Scientist: The target is the pyocin activator protein PrtN from Sphingomonadales: MHINRLVERFLREQNLPPTKFGRLAARDPRLVLDMRMGREVRPEMEVKLRQYIASYHEAAAAERNKAA

The starting minibinder is: QSEPTRLYAMINELEITDEQYEFFRQQIARFAQSRGSPAERRRMYLRIMRNIEEMQRVLEANKGKKGARSAASAALLAKLAASA

Co-folded model of the target and the binder:
Amino acid sequence: MHINRLVERFLREQNLPPTKFGRLAARDPRLVLDMRMGREVRPEMEVKLRQYIASYHEAAAAERNKAA
Amino acid sequence: QSEPTRLYAMINELEITDEQYEFFRQQIARFAQSRGSPAERRRMYLRIMRNIEEMQRVLEANKGKKGARSAASAALLAKLAASA
Repeated sequence: MHINRLVERFLREQNLPPTKFGRLAARDPRLVLDMRMGREVRPEMEVKLRQYIASYHEAAAAERNKAA
Repeated sequence: QSEPTRLYAMINELEITDEQYEFFRQQIARFAQSRGSPAERRRMYLRIMRNIEEMQRVLEANKGKKGARSAASAALLAKLAASA
């Protein structure tokens, strides 16, 4: 999936503020705004963003199993 | 600013391929980075919006017809890319 598309879907699904995502995933609170303004995501940053999203889902899944 | 965000919100709701998404994203990015007059920027915005709305109509017209939907959306993208 396209990285910009993946990030936008993630923000909507998690109801997460764009600035918070940028801060947590990349230490850059302007990341999402810059992406929307046309900034290209470098390969190393793309990997970092994909890994953050994957880890987020793994942590959420672990919490659901614990609560079950 | 708010205008690019609105256009991104529209394409994020479309059931399109990643290639088709990238085409619209590049159009929106070019608009966001443009430094033309307000009238020139408005024309760019409206052109992008009309292209997105045409894709929405193609997708809706072929709802429930997966093969035809893919073919029609691909044909529209090719038409828009040739006009770009």

Colleague: All structures and binding effects here are computed predictions, not experimental measurements.

Scientist: In the first round, does the binder mutation p.Arg25Tyr enhance binding?

Colleague: No, it reduces predicted binding, so the starting design remains the baseline. Arg25, in the binder's second helix, rests against target Asn4. A rigid ring may fit there less well than a flexible, charged chain, but the variant has no reliable pose to confirm that.

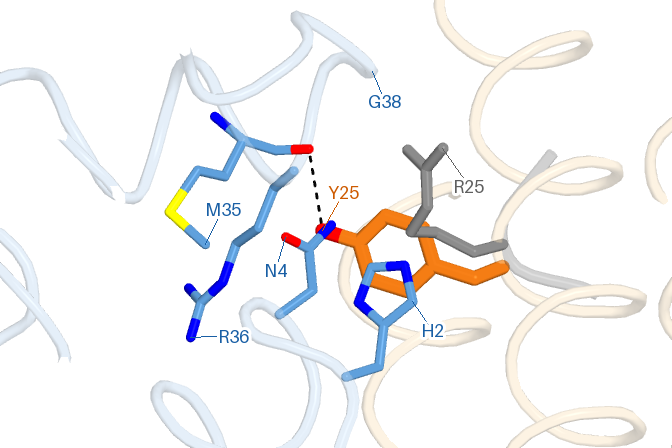
Mutation p.Arg25Tyr near target Asn4 and Gly38, with the old side chain gray, the new one orange and target residues blue. Dashes in these pictures mark polar contacts in a single prediction; the description keeps to bonds found in a majority of the models.

Scientist: Does p.Tyr8Trp/p.Ile16Glu give better affinity than the baseline has?

Colleague: No, poorer predicted affinity. Tyr8, in the binder's first helix, lies against target Arg36 and hydrogen-bonds to its backbone, while the backbone of binder loop residue Ile16 bonds to target Arg5. The variant's placement is uncertain, and neither mutation can be blamed alone.

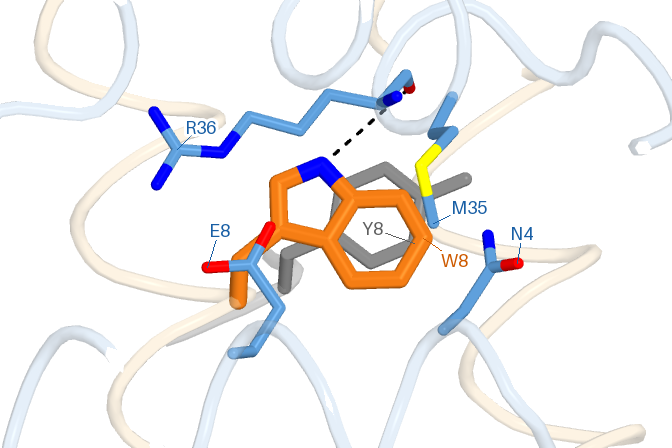
Mutation p.Tyr8Trp near target Glu8 and Arg36.

Scientist: Would p.Asn12Leu/p.Gly36Ala make the binder lose grip?

Colleague: No, its modelled grip tightens, and this becomes the baseline. In the first helix, binder Asn12 touches target Glu8, whereas leucine also reaches target Arg9 and Arg12, plausibly suiting their hydrocarbon stems. Binder loop position 36 makes no lasting target contact either way, though its contribution cannot be excluded.

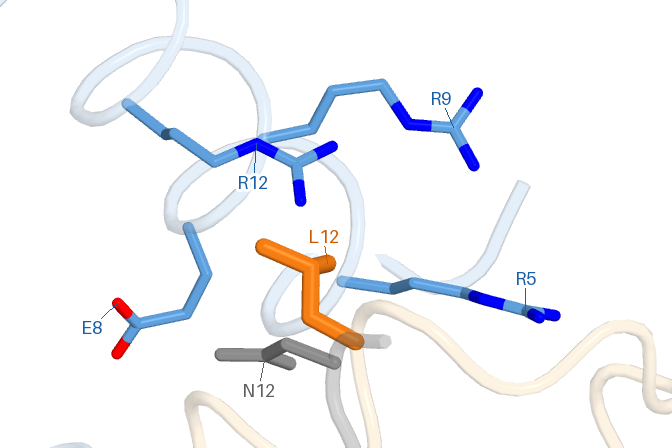
Mutation p.Asn12Leu near target Glu8, Arg9 and Arg12.

Scientist: Briefly, what does p.Ala9Phe/p.Thr17Ser do to binding?

Colleague: It greatly improves predicted binding, and both mutations carry forward. Binder Ala9 has no steady partner, but phenylalanine lies against target Arg36, whose flat charged group can suit an aromatic ring. Binder residue 17 only grazes target Arg5, before and after.

The interface also shifts. Binder Pro4 meets target Met37, and binder Tyr8 meets target Asn4 while trading its hydrogen bond with the Arg36 backbone for one with target Glu8. Binder Leu12 leaves target Arg9 and Arg12. The new ring seems the likelier cause, but its effect is not isolated.

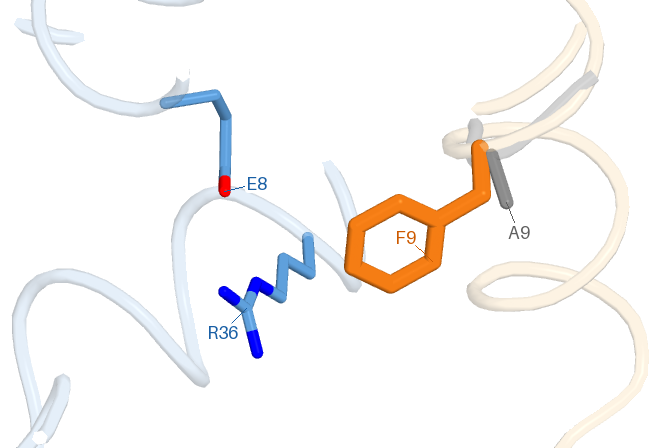
Mutation p.Ala9Phe near target Glu8 and Arg36, with the old binder laid onto the new pose.

Scientist: Does p.Ile16Trp bind less or more avidly than the baseline?

Colleague: About equally avidly, by prediction, so isoleucine stays. The bond to target Arg5 survives, as it uses the binder's backbone. Elsewhere, gains and losses may cancel: target Glu40 forms a salt bridge with binder Arg25 but nears the like-charged binder Glu22, and binder Pro4 loses target Met37.

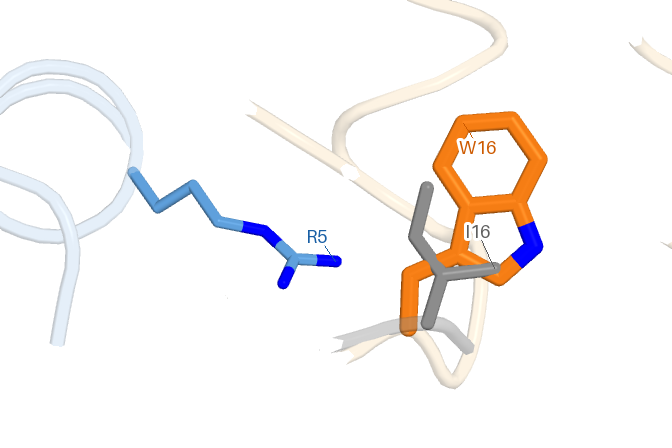
Mutation p.Ile16Trp beside target Arg5.

Scientist: Does p.Tyr8Asp/p.Ala29Tyr bind more tightly than the baseline?

Colleague: No, it is predicted to bind far less tightly. Binder Tyr8 sits against target Asn4, Glu8 and Arg36, and binder Ala29, in the second helix, against target Gly38. With no dependable pose, I can only suggest that aspartate repels Glu8, or that the new tyrosine crowds Gly38.

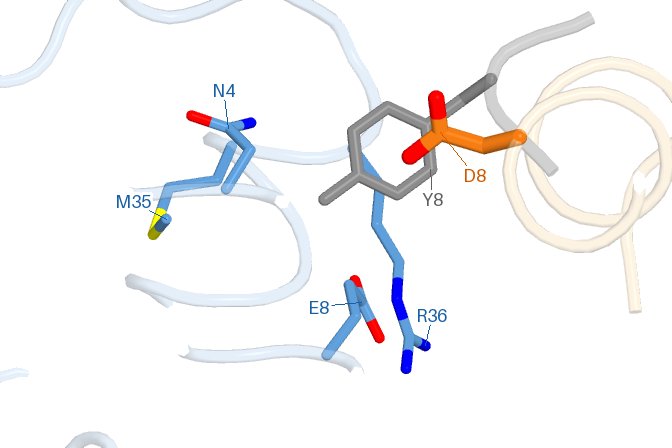
Mutation p.Tyr8Asp near target Asn4, Glu8 and Arg36.

Scientist: Does p.Asp18Glu/p.Arg25Lys enhance binding?

Colleague: No, it reduces computed binding. Like aspartate, Glu18 in the binder's second helix touches target Met1 and His2 and forms a salt bridge with target Arg5. Binder Lys25 settles against target His2 and Asn4, which arginine only brushes, and pairs with target Glu40. Binder Glu22 approaches that same acid, a possible cost, but the contacts do not clearly explain the loss.

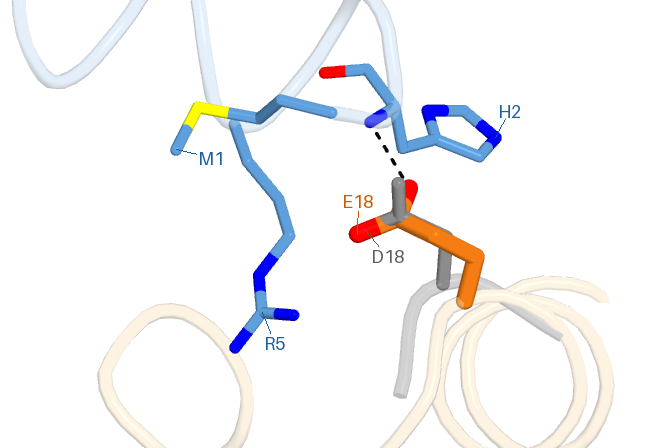
Mutation p.Asp18Glu near target Met1, His2 and Arg5.

Scientist: Does p.Ala29Leu give better affinity than the baseline has?

Colleague: No, poorer modelled affinity. Either side chain touches target Gly38. Binder Arg25 gains a salt bridge with target Glu40, but binder Pro4 loses target Met37, so the extra bulk may nudge the binder out of position.

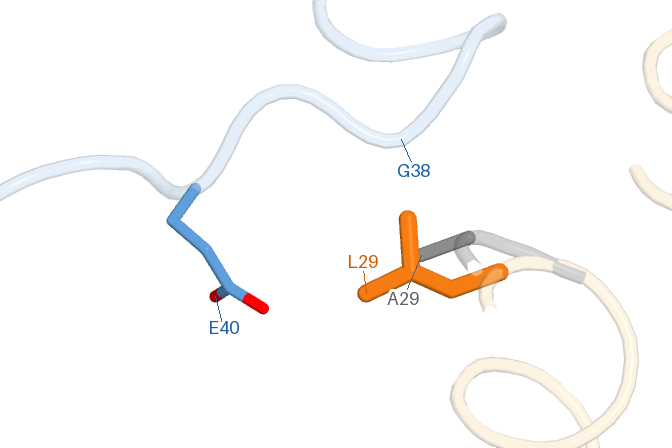
Mutation p.Ala29Leu near target Gly38 and Glu40.

Scientist: If the p.Thr5Ile/p.Tyr8Glu variant were made, would it lose grip?

Colleague: Yes, its grip is expected to loosen sharply. Binder residue 5 still touches target Arg36, but the new glutamate puts a negative charge beside target Glu8, where tyrosine offers a hydrogen bond. Binder Phe9 also loses target Arg36, and binder Ala29 loses target Gly38. Repulsion and the missing ring are plausible causes.

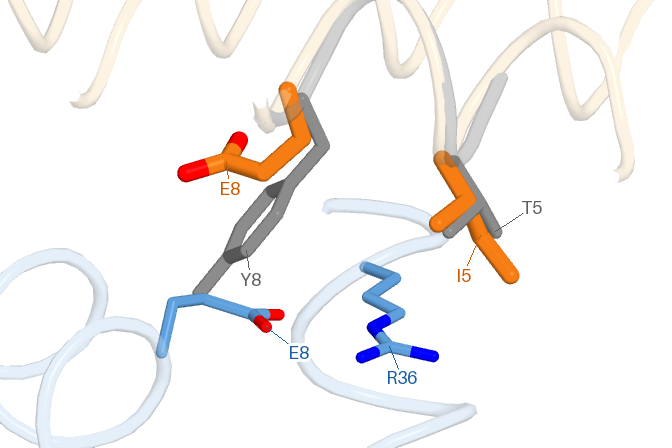
Mutations p.Thr5Ile/p.Tyr8Glu near target Glu8 and Arg36, with the old binder laid onto the new pose.

Scientist: Briefly, p.Tyr8Trp/p.Ala32Ile and binding?

Colleague: The pair severely impairs predicted binding. Tryptophan may be too large for binder Tyr8's place among target Asn4, Glu8 and Arg36, while isoleucine adds bulk where binder Ala32 skims target Met37. No trustworthy pose emerges to separate these possibilities.

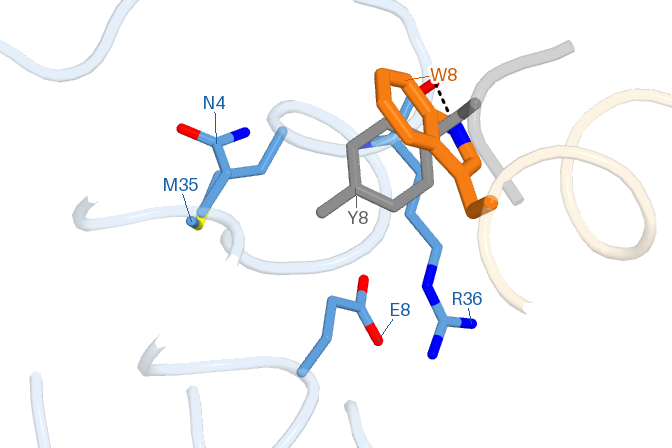
Mutation p.Tyr8Trp near target Asn4, Glu8 and Arg36.

Scientist: Does p.Tyr8Phe/p.Leu14Glu bind less or more avidly than the baseline?

Colleague: Far less avidly, in the prediction. Phenylalanine lacks the hydroxyl that bonds to target Glu8. Binder Leu14 holds target Arg5 through its backbone, and a charged replacement might unsettle that loop, although the variant's contacts are unresolved.

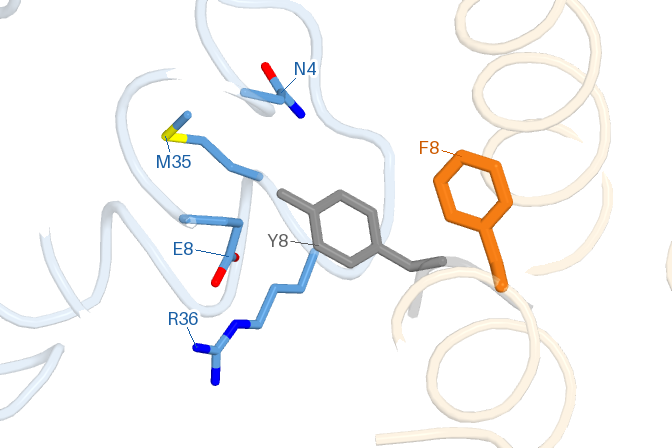
Mutation p.Tyr8Phe near target Asn4, Glu8 and Arg36.

Scientist: Does p.Ile16Tyr bind more tightly than the baseline?

Colleague: No, less tightly, as modelled. This position's backbone bond to target Arg5 fades to a glancing touch. Binder Glu13 loses its salt bridge with target Arg12, and binder Asp18 loses target Met1, apparently outweighing new contacts by binder Tyr8 and Phe9. Since tryptophan is tolerated here, size alone is no explanation.

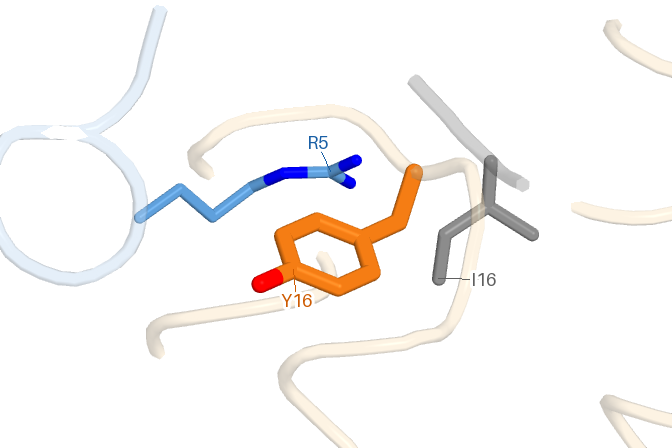
Mutation p.Ile16Tyr beside target Arg5.

Scientist: Does p.Glu13Asp/p.Tyr21Arg enhance binding?

Colleague: No, it greatly reduces predicted binding. The shorter aspartate may struggle to reach target Arg12. Binder Tyr21, in the second helix, rests on target His2, Asn4 and Arg5, so arginine would replace a ring with positive charge beside another arginine. Both ideas are inferences, as the variant cannot be placed reliably.

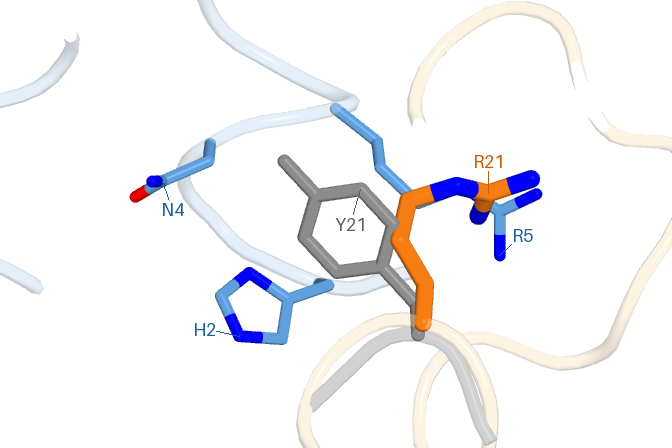
Mutation p.Tyr21Arg near target His2, Asn4 and Arg5, with the variant laid onto the earlier pose.

Scientist: Does p.Phe9Leu/p.Ile16Leu give better affinity than the baseline has?

Colleague: No, much poorer computed affinity. Leucine cannot offer target Arg36 the flat face of binder Phe9, and different branching at binder position 16 might disturb the loop holding target Arg5. Without a credible pose, the cause stays open.

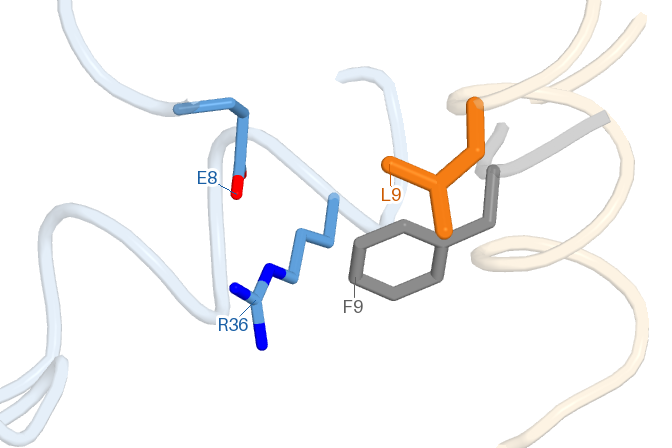
Mutation p.Phe9Leu near target Glu8 and Arg36.

Scientist: Would the p.Ile16Asp/p.Glu22Leu variant lose grip?

Colleague: Yes, its predicted grip loosens greatly. Binder Asp16 gains a salt bridge with target Arg5, but the backbone bonds to that arginine from binder positions 14 and 16 disappear. Binder Leu22 touches target His2 without glutamate's hydrogen bond. New bonds from binder Tyr21 and Arg25 apparently cannot compensate.

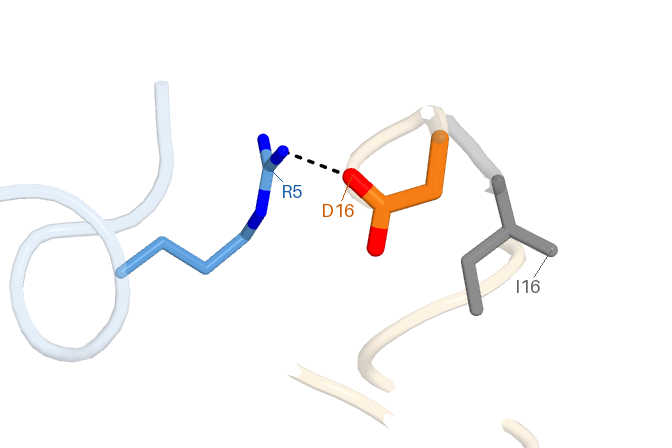
Mutation p.Ile16Asp beside target Arg5.

Scientist: Briefly, how does p.Thr5Val/p.Tyr8Phe affect binding?

Colleague: It impairs modelled binding. Valine touches target Arg36 as threonine does, and phenylalanine keeps the ring's contacts with target Asn4, Glu8 and Arg36. The hydrogen bond to Glu8 is gone, suggesting that tyrosine's hydroxyl matters, though this round does not isolate it.

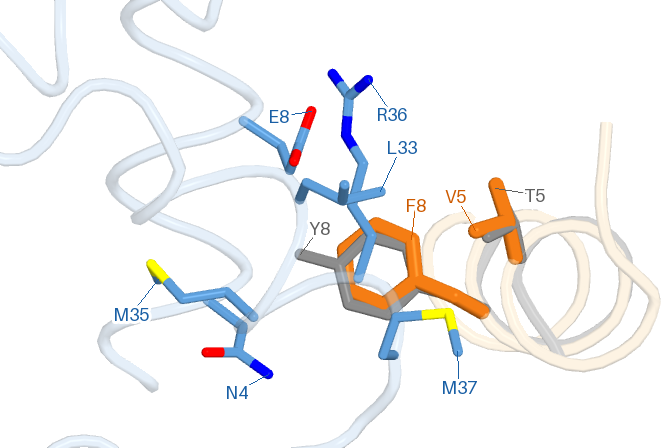
Mutations p.Thr5Val/p.Tyr8Phe near target Asn4, Glu8 and Arg36.

Scientist: Does p.Tyr21Phe bind less or more avidly than the baseline?

Colleague: More avidly, by prediction, and it becomes the baseline. The ring still rests on target His2, Asn4 and Arg5, so this hydroxyl seems dispensable. Binder Tyr8 gains a hydrogen bond to target Asn4 and binder Arg25 settles on target Gly38, while binder Asp18 loses its bond to the backbone of target Met1. A subtle reseating may explain the gain.

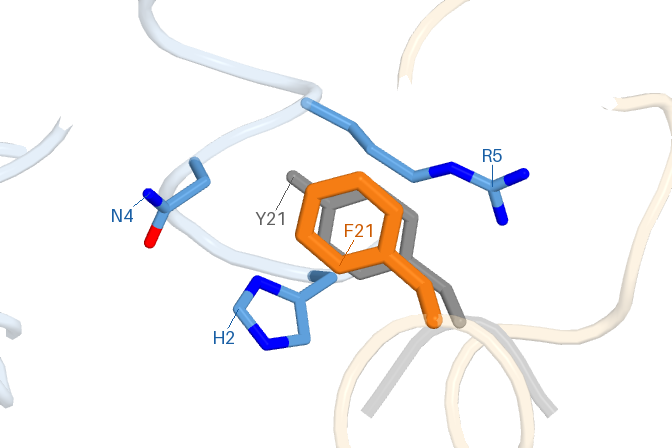
Mutation p.Tyr21Phe near target His2, Asn4 and Arg5.

Scientist: Which design is best overall?

Colleague: The one carrying p.Ala9Phe/p.Asn12Leu/p.Thr17Ser/p.Tyr21Phe/p.Gly36Ala, which has a confidently modelled interface and far better predicted binding than the start: QSEPTRLYFMILELEISDEQFEFFRQQIARFAQSRASPAERRRMYLRIMRNIEEMQRVLEANKGKKGARSAASAALLAKLAASA

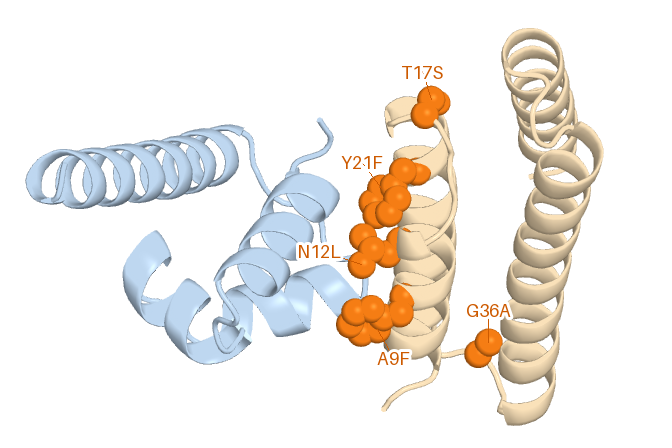
The final complex, with the target pale blue, the binder pale orange and side chains that differ from the start as orange spheres.

Scientist: What does this target want from a binder?

Colleague: In the binder's first helix, the predictions favor Tyr8 bonding to target Asn4 and Glu8, aromatic Phe9 against target Arg36, and nonpolar Leu12 against target Arg5 and Glu8. In the loop, they favor hydrophobic Leu14 and Ile16, whose backbones hold target Arg5. In the second helix, they favor Asp18 pairing with that arginine, Phe21 covering target His2, Asn4 and Arg5, Glu22 bonding to target His2, and Arg25 and a small Ala29 against target Gly38.

They disfavor tyrosine at binder positions 16 and 25 and added bulk at 29. From paired mutations only, they also argue against replacing binder Tyr8, placing acids at 14 or 16, or putting arginine at 21. An extra salt bridge is no assurance of better predicted binding, especially when existing packing or backbone bonds are lost.